User: How does a small helical protein grip a surface that mixes exposed hydrophobic side chains with many lysines and arginines? The target is an ArnR1-like winged helix-turn-helix domain-containing protein from Methanomicrobia, and the binder is a 92-residue minibinder.

Target sequence: MAAKNERKLEVLKFVDQEGEVTSDQLVDTFGMEVHNARMQLQRYWQAGLLYRRMINRKMKQRAYKISEKGLDRISWLEENNQTFSARMRRIVKRMGKRMIT

Starting binder: NAALAVFLFAMELYEEAQAGEYEDEGEEEVPLEDVHAAADEVRRLFRRLLRLLGYSEEDQEEIGFFLDHMLDEMSYRSYRRLIAEIERQLAA

Model: At the outset, the binder's first and third helices cover a hydrophobic patch, including target Met88, Ile91, Val92 and Met95, while acidic side chains meet nearby positive charges. All structures and binding outcomes here are computed predictions, not measurements. Residues belong to the binder unless marked as the target's, and each step is compared with the current lead, initially the starting design.

User: In the first helix, Met11 rests on target Met88 and Val92, while loop residue Tyr22 hydrogen-bonds to target Arg43. Do Met11Arg and Tyr22Ser tend to improve or spoil binding?

Model: They seem to do neither in the predictions. Arg11 keeps only target Met88, perhaps through its hydrocarbon stem, and Ser22 has no lasting contact. Neither is kept.

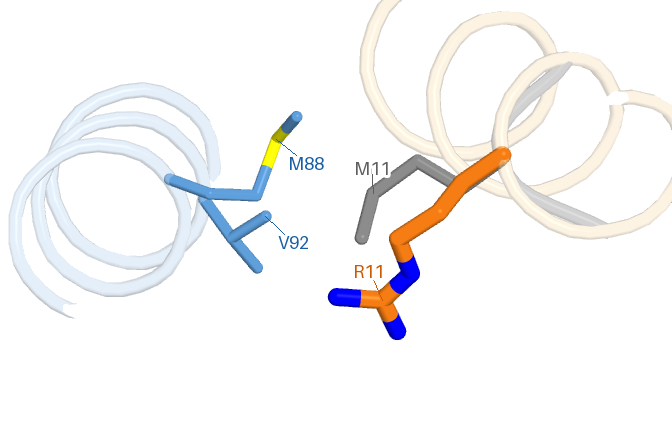
Met11Arg beside target Met88 and Val92, with the old side chain gray, the new one orange and target residues blue. Dashes in these pictures mark polar contacts in a single prediction; only those that persist from model to model count as bonds in the text.

User: Ala19 grazes target Lys4, and loop residue Glu29 has no stable contact. What's the outcome of Ala19Val with Glu29Phe?

Model: No meaningful shift is predicted. Val19 still only grazes the lysine and Phe29 finds no partner, so the added hydrophobic surface probably goes unused.

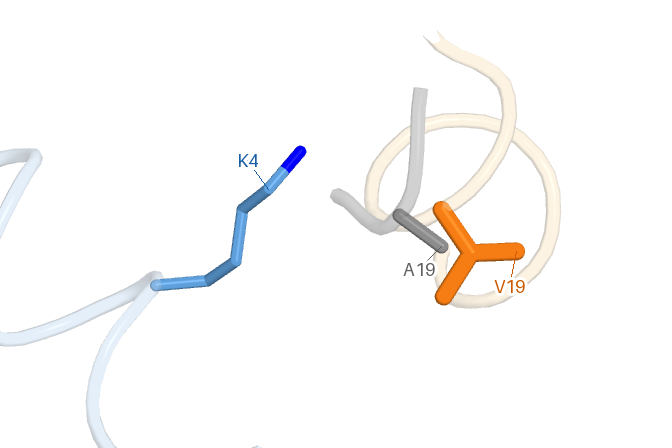
Ala19Val beside target Lys4.

User: Asn1 hydrogen-bonds to the backbone of target Met95. Does Asn1Asp, with Glu29Leu in the free loop, leave affinity intact?

Model: Yes, predicted affinity is intact. Asp1 trades that bond for packing on target Met99, and Leu29 stays unengaged. The current lead stands.

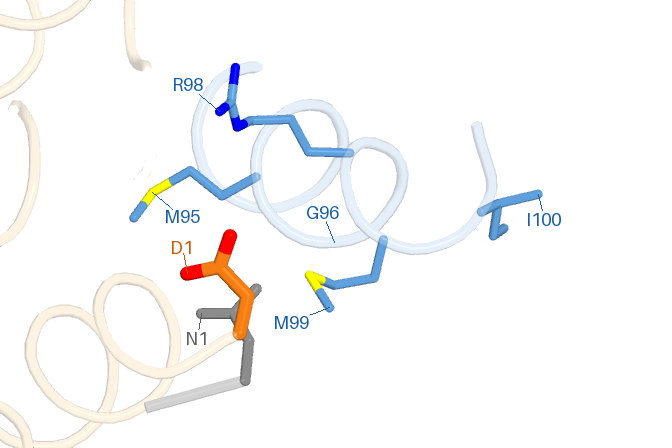
Asn1Asp with target Met95, Gly96, Arg98, Met99 and Ile100.

User: Loop residue Glu25 has no regular partner, and Leu50 in the second helix brushes target Met95. Do Glu25Tyr and Leu50Lys help or hurt?

Model: Neither, by prediction. Both new residues lack persistent contacts, and there was apparently little to lose.

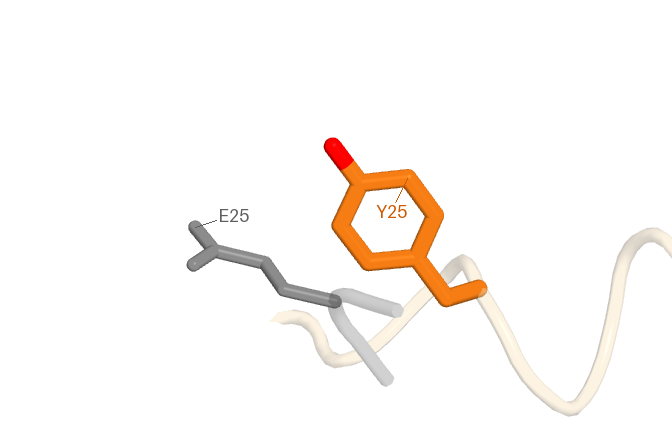
Glu25Tyr, with the old binder laid onto the new pose and no target residue close enough to draw.

User: His36 hydrogen-bonds to the backbone of target Gln46. In the third helix, Asp72 forms salt bridges with target Lys8 and Arg73 and lies against target Ala47 and Leu49. What comes of His36Gln with Asp72Glu?

Model: A predicted improvement, making this the current lead. Gln36 retains the backbone bond, Glu72 retains both bridges, and Phe65 now packs on target Trp76. Glutamate's extra methylene may let the charge sit more comfortably, but neither mutation can be credited alone.

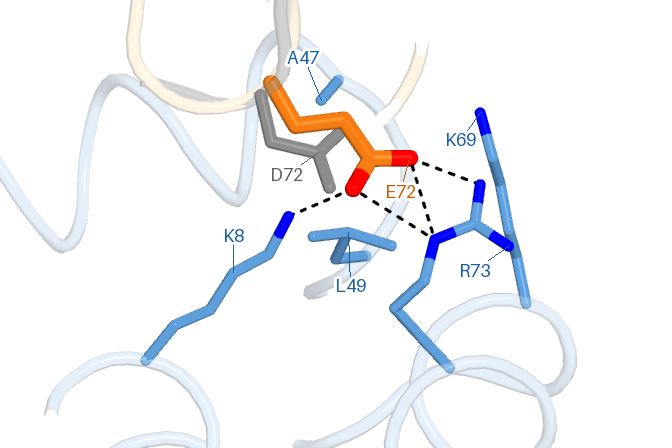
Asp72Glu among target Lys8, Ala47, Leu49, Lys69 and Arg73.

User: Leu53 has no settled contact, while Glu62 pairs with target Arg87 and Arg94 and touches target Ile91. Does affinity survive Leu53Phe with Glu62Lys?

Model: Yes, computed affinity holds, and the current lead stays. Phe53 finds no partner, and Lys62 loses the bridges and puts a positive charge near target Arg94. Those bridges may be worth little because water competes for exposed charges.

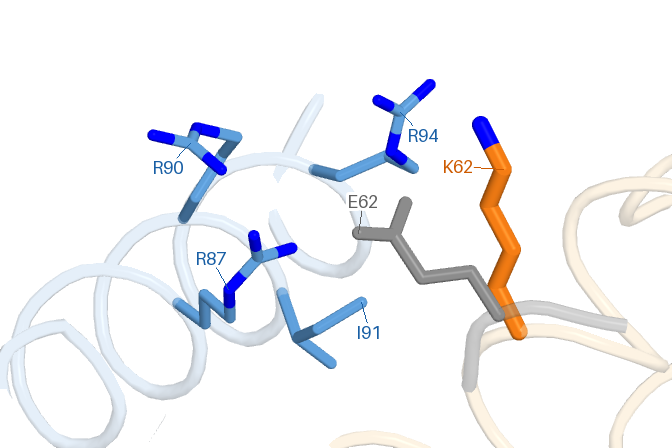
Glu62Lys near target Arg87, Arg90, Ile91 and Arg94.

User: Asn1 has its bond to target Met95, and Ser75 skims target Arg43. Do Asn1Ser and Ser75Asp improve or spoil binding?

Model: The predictions suggest neither. Ser1 only brushes target Met95 and Met99, while Asp75 gains a salt bridge to target Arg43. The effects may cancel, or both may be small.

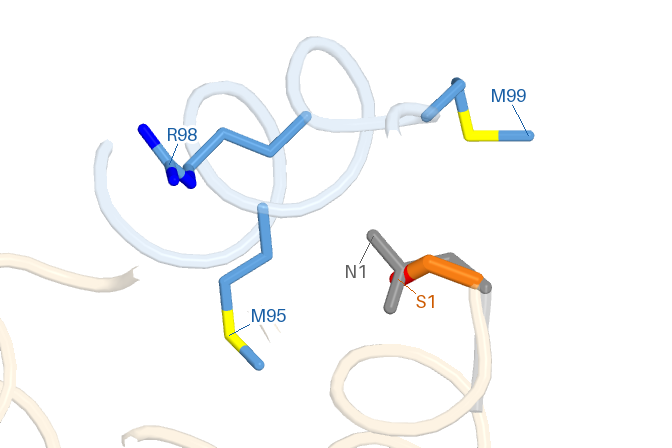
Asn1Ser near target Met95, Arg98 and Met99.

User: Glu72 bridges target Lys8 and Arg73 and packs on target Ala47 and Leu49. What's the outcome of Glu72Met?

Model: A reduction in predicted binding, so Glu72 stays. Methionine merely lies against target Arg73, and nearby hydrogen bonds from His69 to target Lys8 and from Glu73 to target Tyr44 disappear. Since methionine is similar in length but neutral, the carboxylate likely anchors this region.

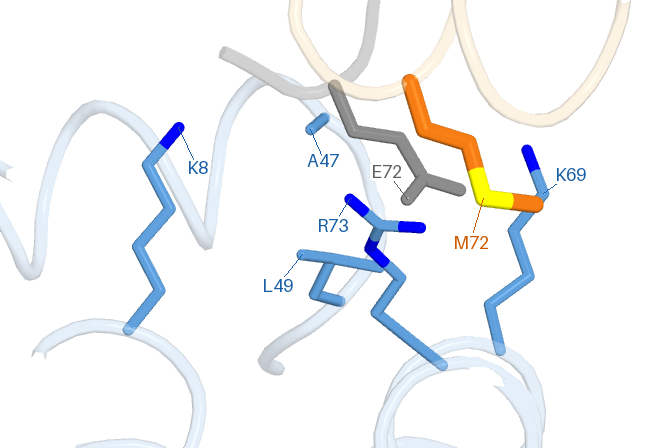
Glu72Met among target Lys8, Ala47, Leu49, Lys69 and Arg73.

User: In the third helix, Phe66 contacts target Trp76, Phe84, Arg87, Met88 and Ile91. Just beyond, the backbone of Met74 hydrogen-bonds to target Arg43. Do Phe66Val and Met74Tyr preserve affinity?

Model: Yes, modelled affinity is preserved. Val66 keeps target Phe84 and Ile91, and Tyr74 only grazes target Arg43. Tyr14 and Ile63 gain contacts on the same hydrophobic patch, possibly compensating for the missing ring.

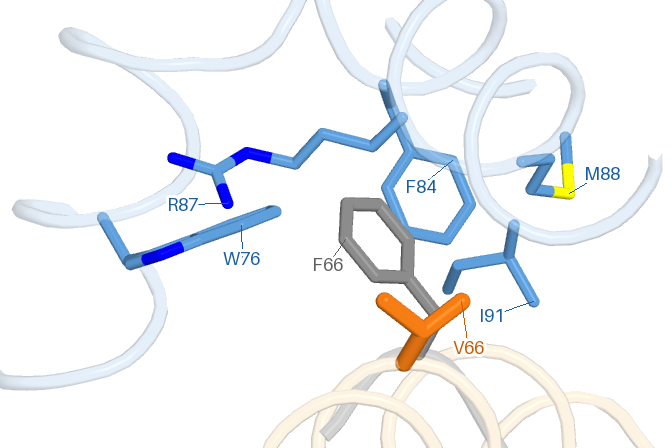
Phe66Val against target Trp76, Phe84, Arg87, Met88 and Ile91.

User: Loop residue Glu27 brushes target Arg43. His69 packs on target Arg73 and Trp76, its backbone bonded to target Lys8. Do Glu27Gln and His69Gln help or harm?

Model: Neither is predicted. Gln27 skims target Gln42 and Gln46, while Gln69 lies on target Arg73 and Phe84 without the backbone bond. The histidine ring seems replaceable here.

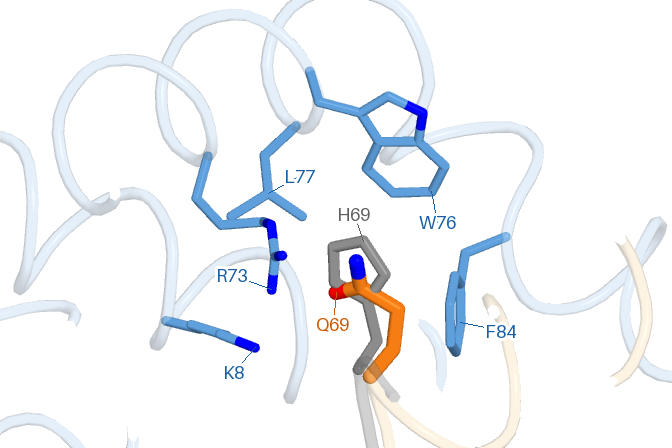
His69Gln with target Lys8, Arg73, Trp76, Leu77 and Phe84.

User: Phe46 just reaches target Met95, and loop residue Gly54 currently has no firm contact. What follows from Phe46Val with Gly54Val?

Model: No appreciable shift in computed binding. Val46 drops out of contact and Val54 grazes target Arg98 and Ile100, probably too peripheral to matter.

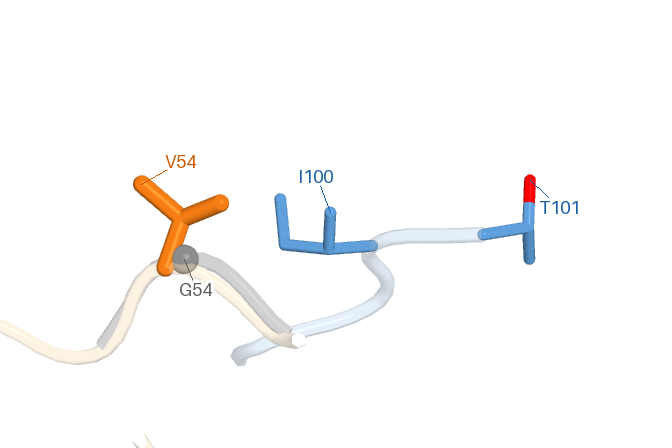
Gly54Val near target Ile100 and Thr101.

User: Phe66 still spans the patch from target Trp76 to Ile91. Does Phe66Ile alone leave affinity intact?

Model: Yes, according to the predictions. Ile66 holds target Trp76, Phe84 and Ile91, with Tyr14 and Ile63 again adding contacts. Together with the valine result, this suggests a smaller hydrophobic side chain suffices, though the current lead keeps phenylalanine.

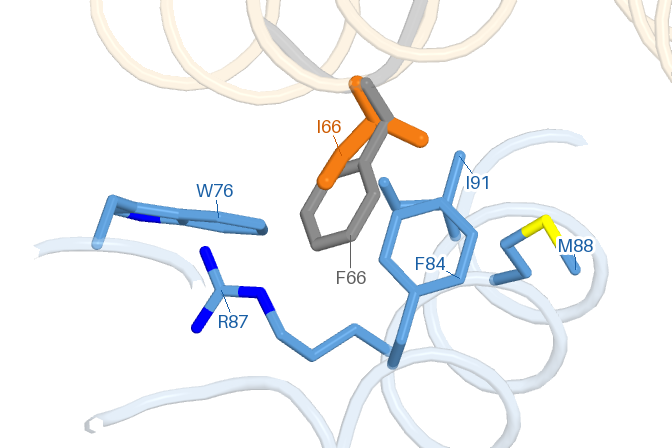
Phe66Ile against target Trp76, Phe84, Arg87, Met88 and Ile91.

User: In the first helix, Tyr14 packs on target Lys4 and hydrogen-bonds to target Asn5. Does Tyr14Met tend to improve or spoil binding?

Model: It tends to improve predicted binding and joins the current lead. Met14 only brushes target Met1, and contacts are lost elsewhere, so the contacts don't explain the gain. A flexible side chain may fit this edge more easily than a rigid ring.

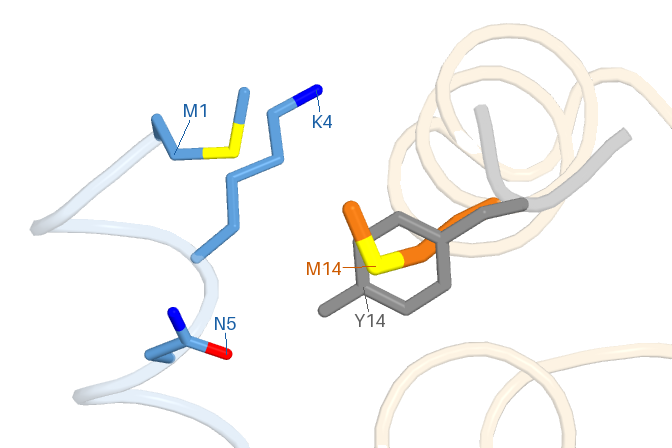
Tyr14Met near target Met1, Lys4 and Asn5.

User: Loop residue Glu28 pairs with target Arg38 and rests on target Met39 and Gln42, while Phe65 lies on target Trp76. What's the outcome of Glu28Gln with Phe65Ile?

Model: No meaningful predicted change. Gln28 gives up the salt bridge and only skims target Gln42, while Ile65 still packs on the tryptophan. Neither the loop's charge nor the aromatic ring appears essential.

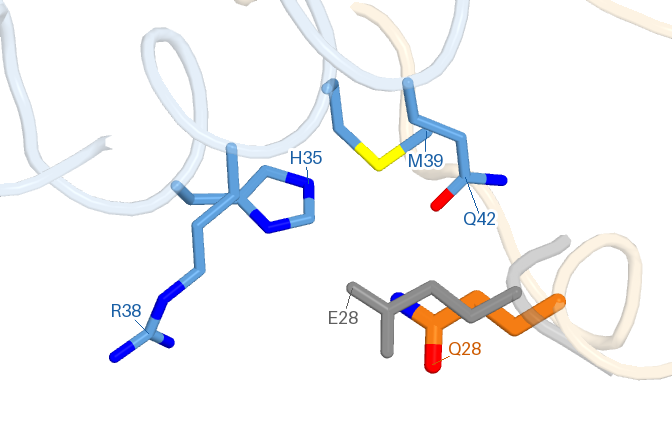
Glu28Gln near target His35, Arg38, Met39 and Gln42.

User: Glu29 remains without a partner. Is affinity intact after Glu29Asp?

Model: Yes, in the model. Like phenylalanine and leucine before it, aspartate makes no lasting contact, which probably explains this position's tolerance.

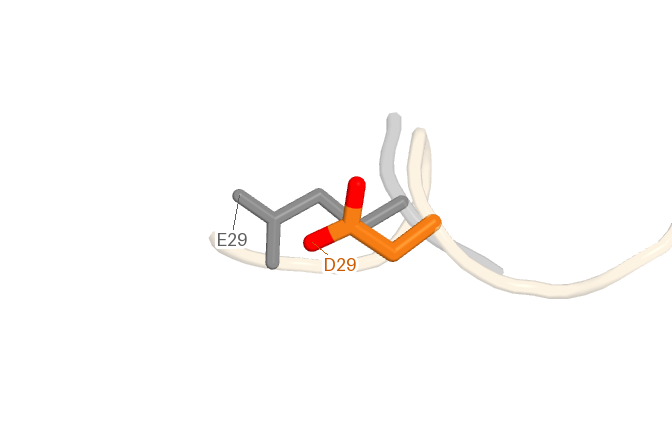
Glu29Asp, with no target residue close enough to draw.

User: Val35, in the second helix, packs on target Gln46. Does Val35Pro improve or spoil binding?

Model: It is predicted to spoil it, so valine stays. Pro35 touches target Trp45 and Gln46, but Leu32 loses its hold on both. Proline lacks the amide hydrogen used in helical hydrogen bonding and may distort the turn that positions Leu32.

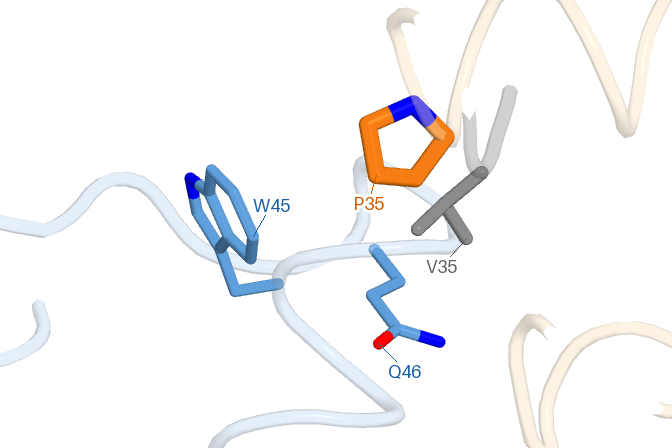
Val35Pro against target Trp45 and Gln46.

User: The backbone of Leu53 now hydrogen-bonds to target Arg98, and Phe65 rests on target Trp76. What comes of Leu53Arg with Phe65Gln?

Model: An improvement in predicted binding, and both enter the current lead. Arg53 has no stable contact and Gln65 only brushes the tryptophan. Meanwhile, His69 gains hydrogen bonds to target Asn5 and Lys8, and Tyr55 gains one to the backbone of target Met95. The benefit may come from these neighbors settling differently, and it cannot be assigned to either mutation.

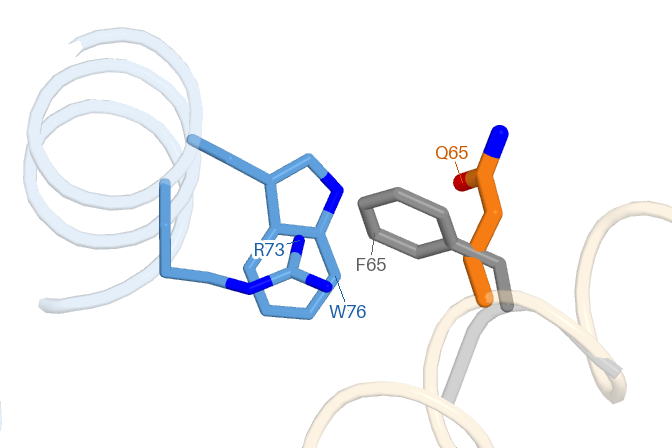
Phe65Gln near target Arg73 and Trp76.

User: Which design is best overall?

Model: The one carrying Tyr14Met, His36Gln, Leu53Arg, Phe65Gln and Asp72Glu. Its predicted binding is far better than the starting design's, with a confidently modelled interface.

Final binder: NAALAVFLFAMELMEEAQAGEYEDEGEEEVPLEDVQAAADEVRRLFRRLLRLRGYSEEDQEEIGQFLDHMLEEMSYRSYRRLIAEIERQLAA

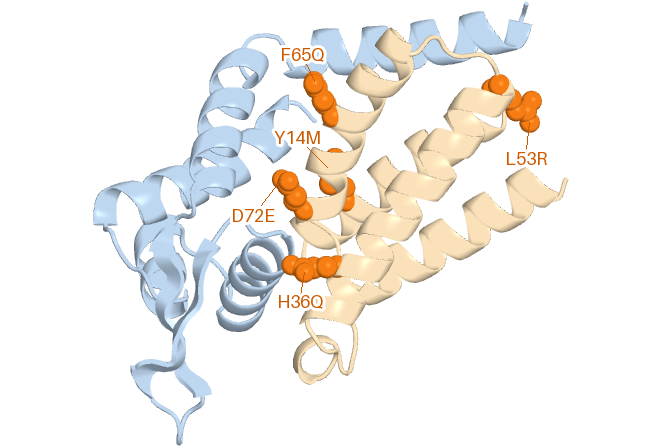
The final complex, with the target pale blue, the binder pale orange and side chains that differ from the start as orange spheres.

User: What does this target want from a binder?

Model: The predictions favor hydrophobic coverage alongside a well-placed negative charge. Leu4, Phe7, Met11, Tyr55, Ile63 and Phe66 cover the target's patch from Trp76 to Met95, with smaller hydrophobic residues tolerated at position 66. Position 72 favors an acid between target Lys8 and Arg73, flanked by hydrogen bonds from His69 and Glu73. Leu32, Val35 and Gln36 hold the target's Trp45 and Gln46 region through packing and a bond to its backbone.

At the edges, the predictions favor methionine over tyrosine at position 14, and Arg53 and Gln65 as a pair. Position 29 is permissive, and the salt bridges from positions 28 and 62 seem dispensable. The changes they argue against are replacing the acid at 72 with a neutral hydrophobic side chain and putting proline into the helix at 35.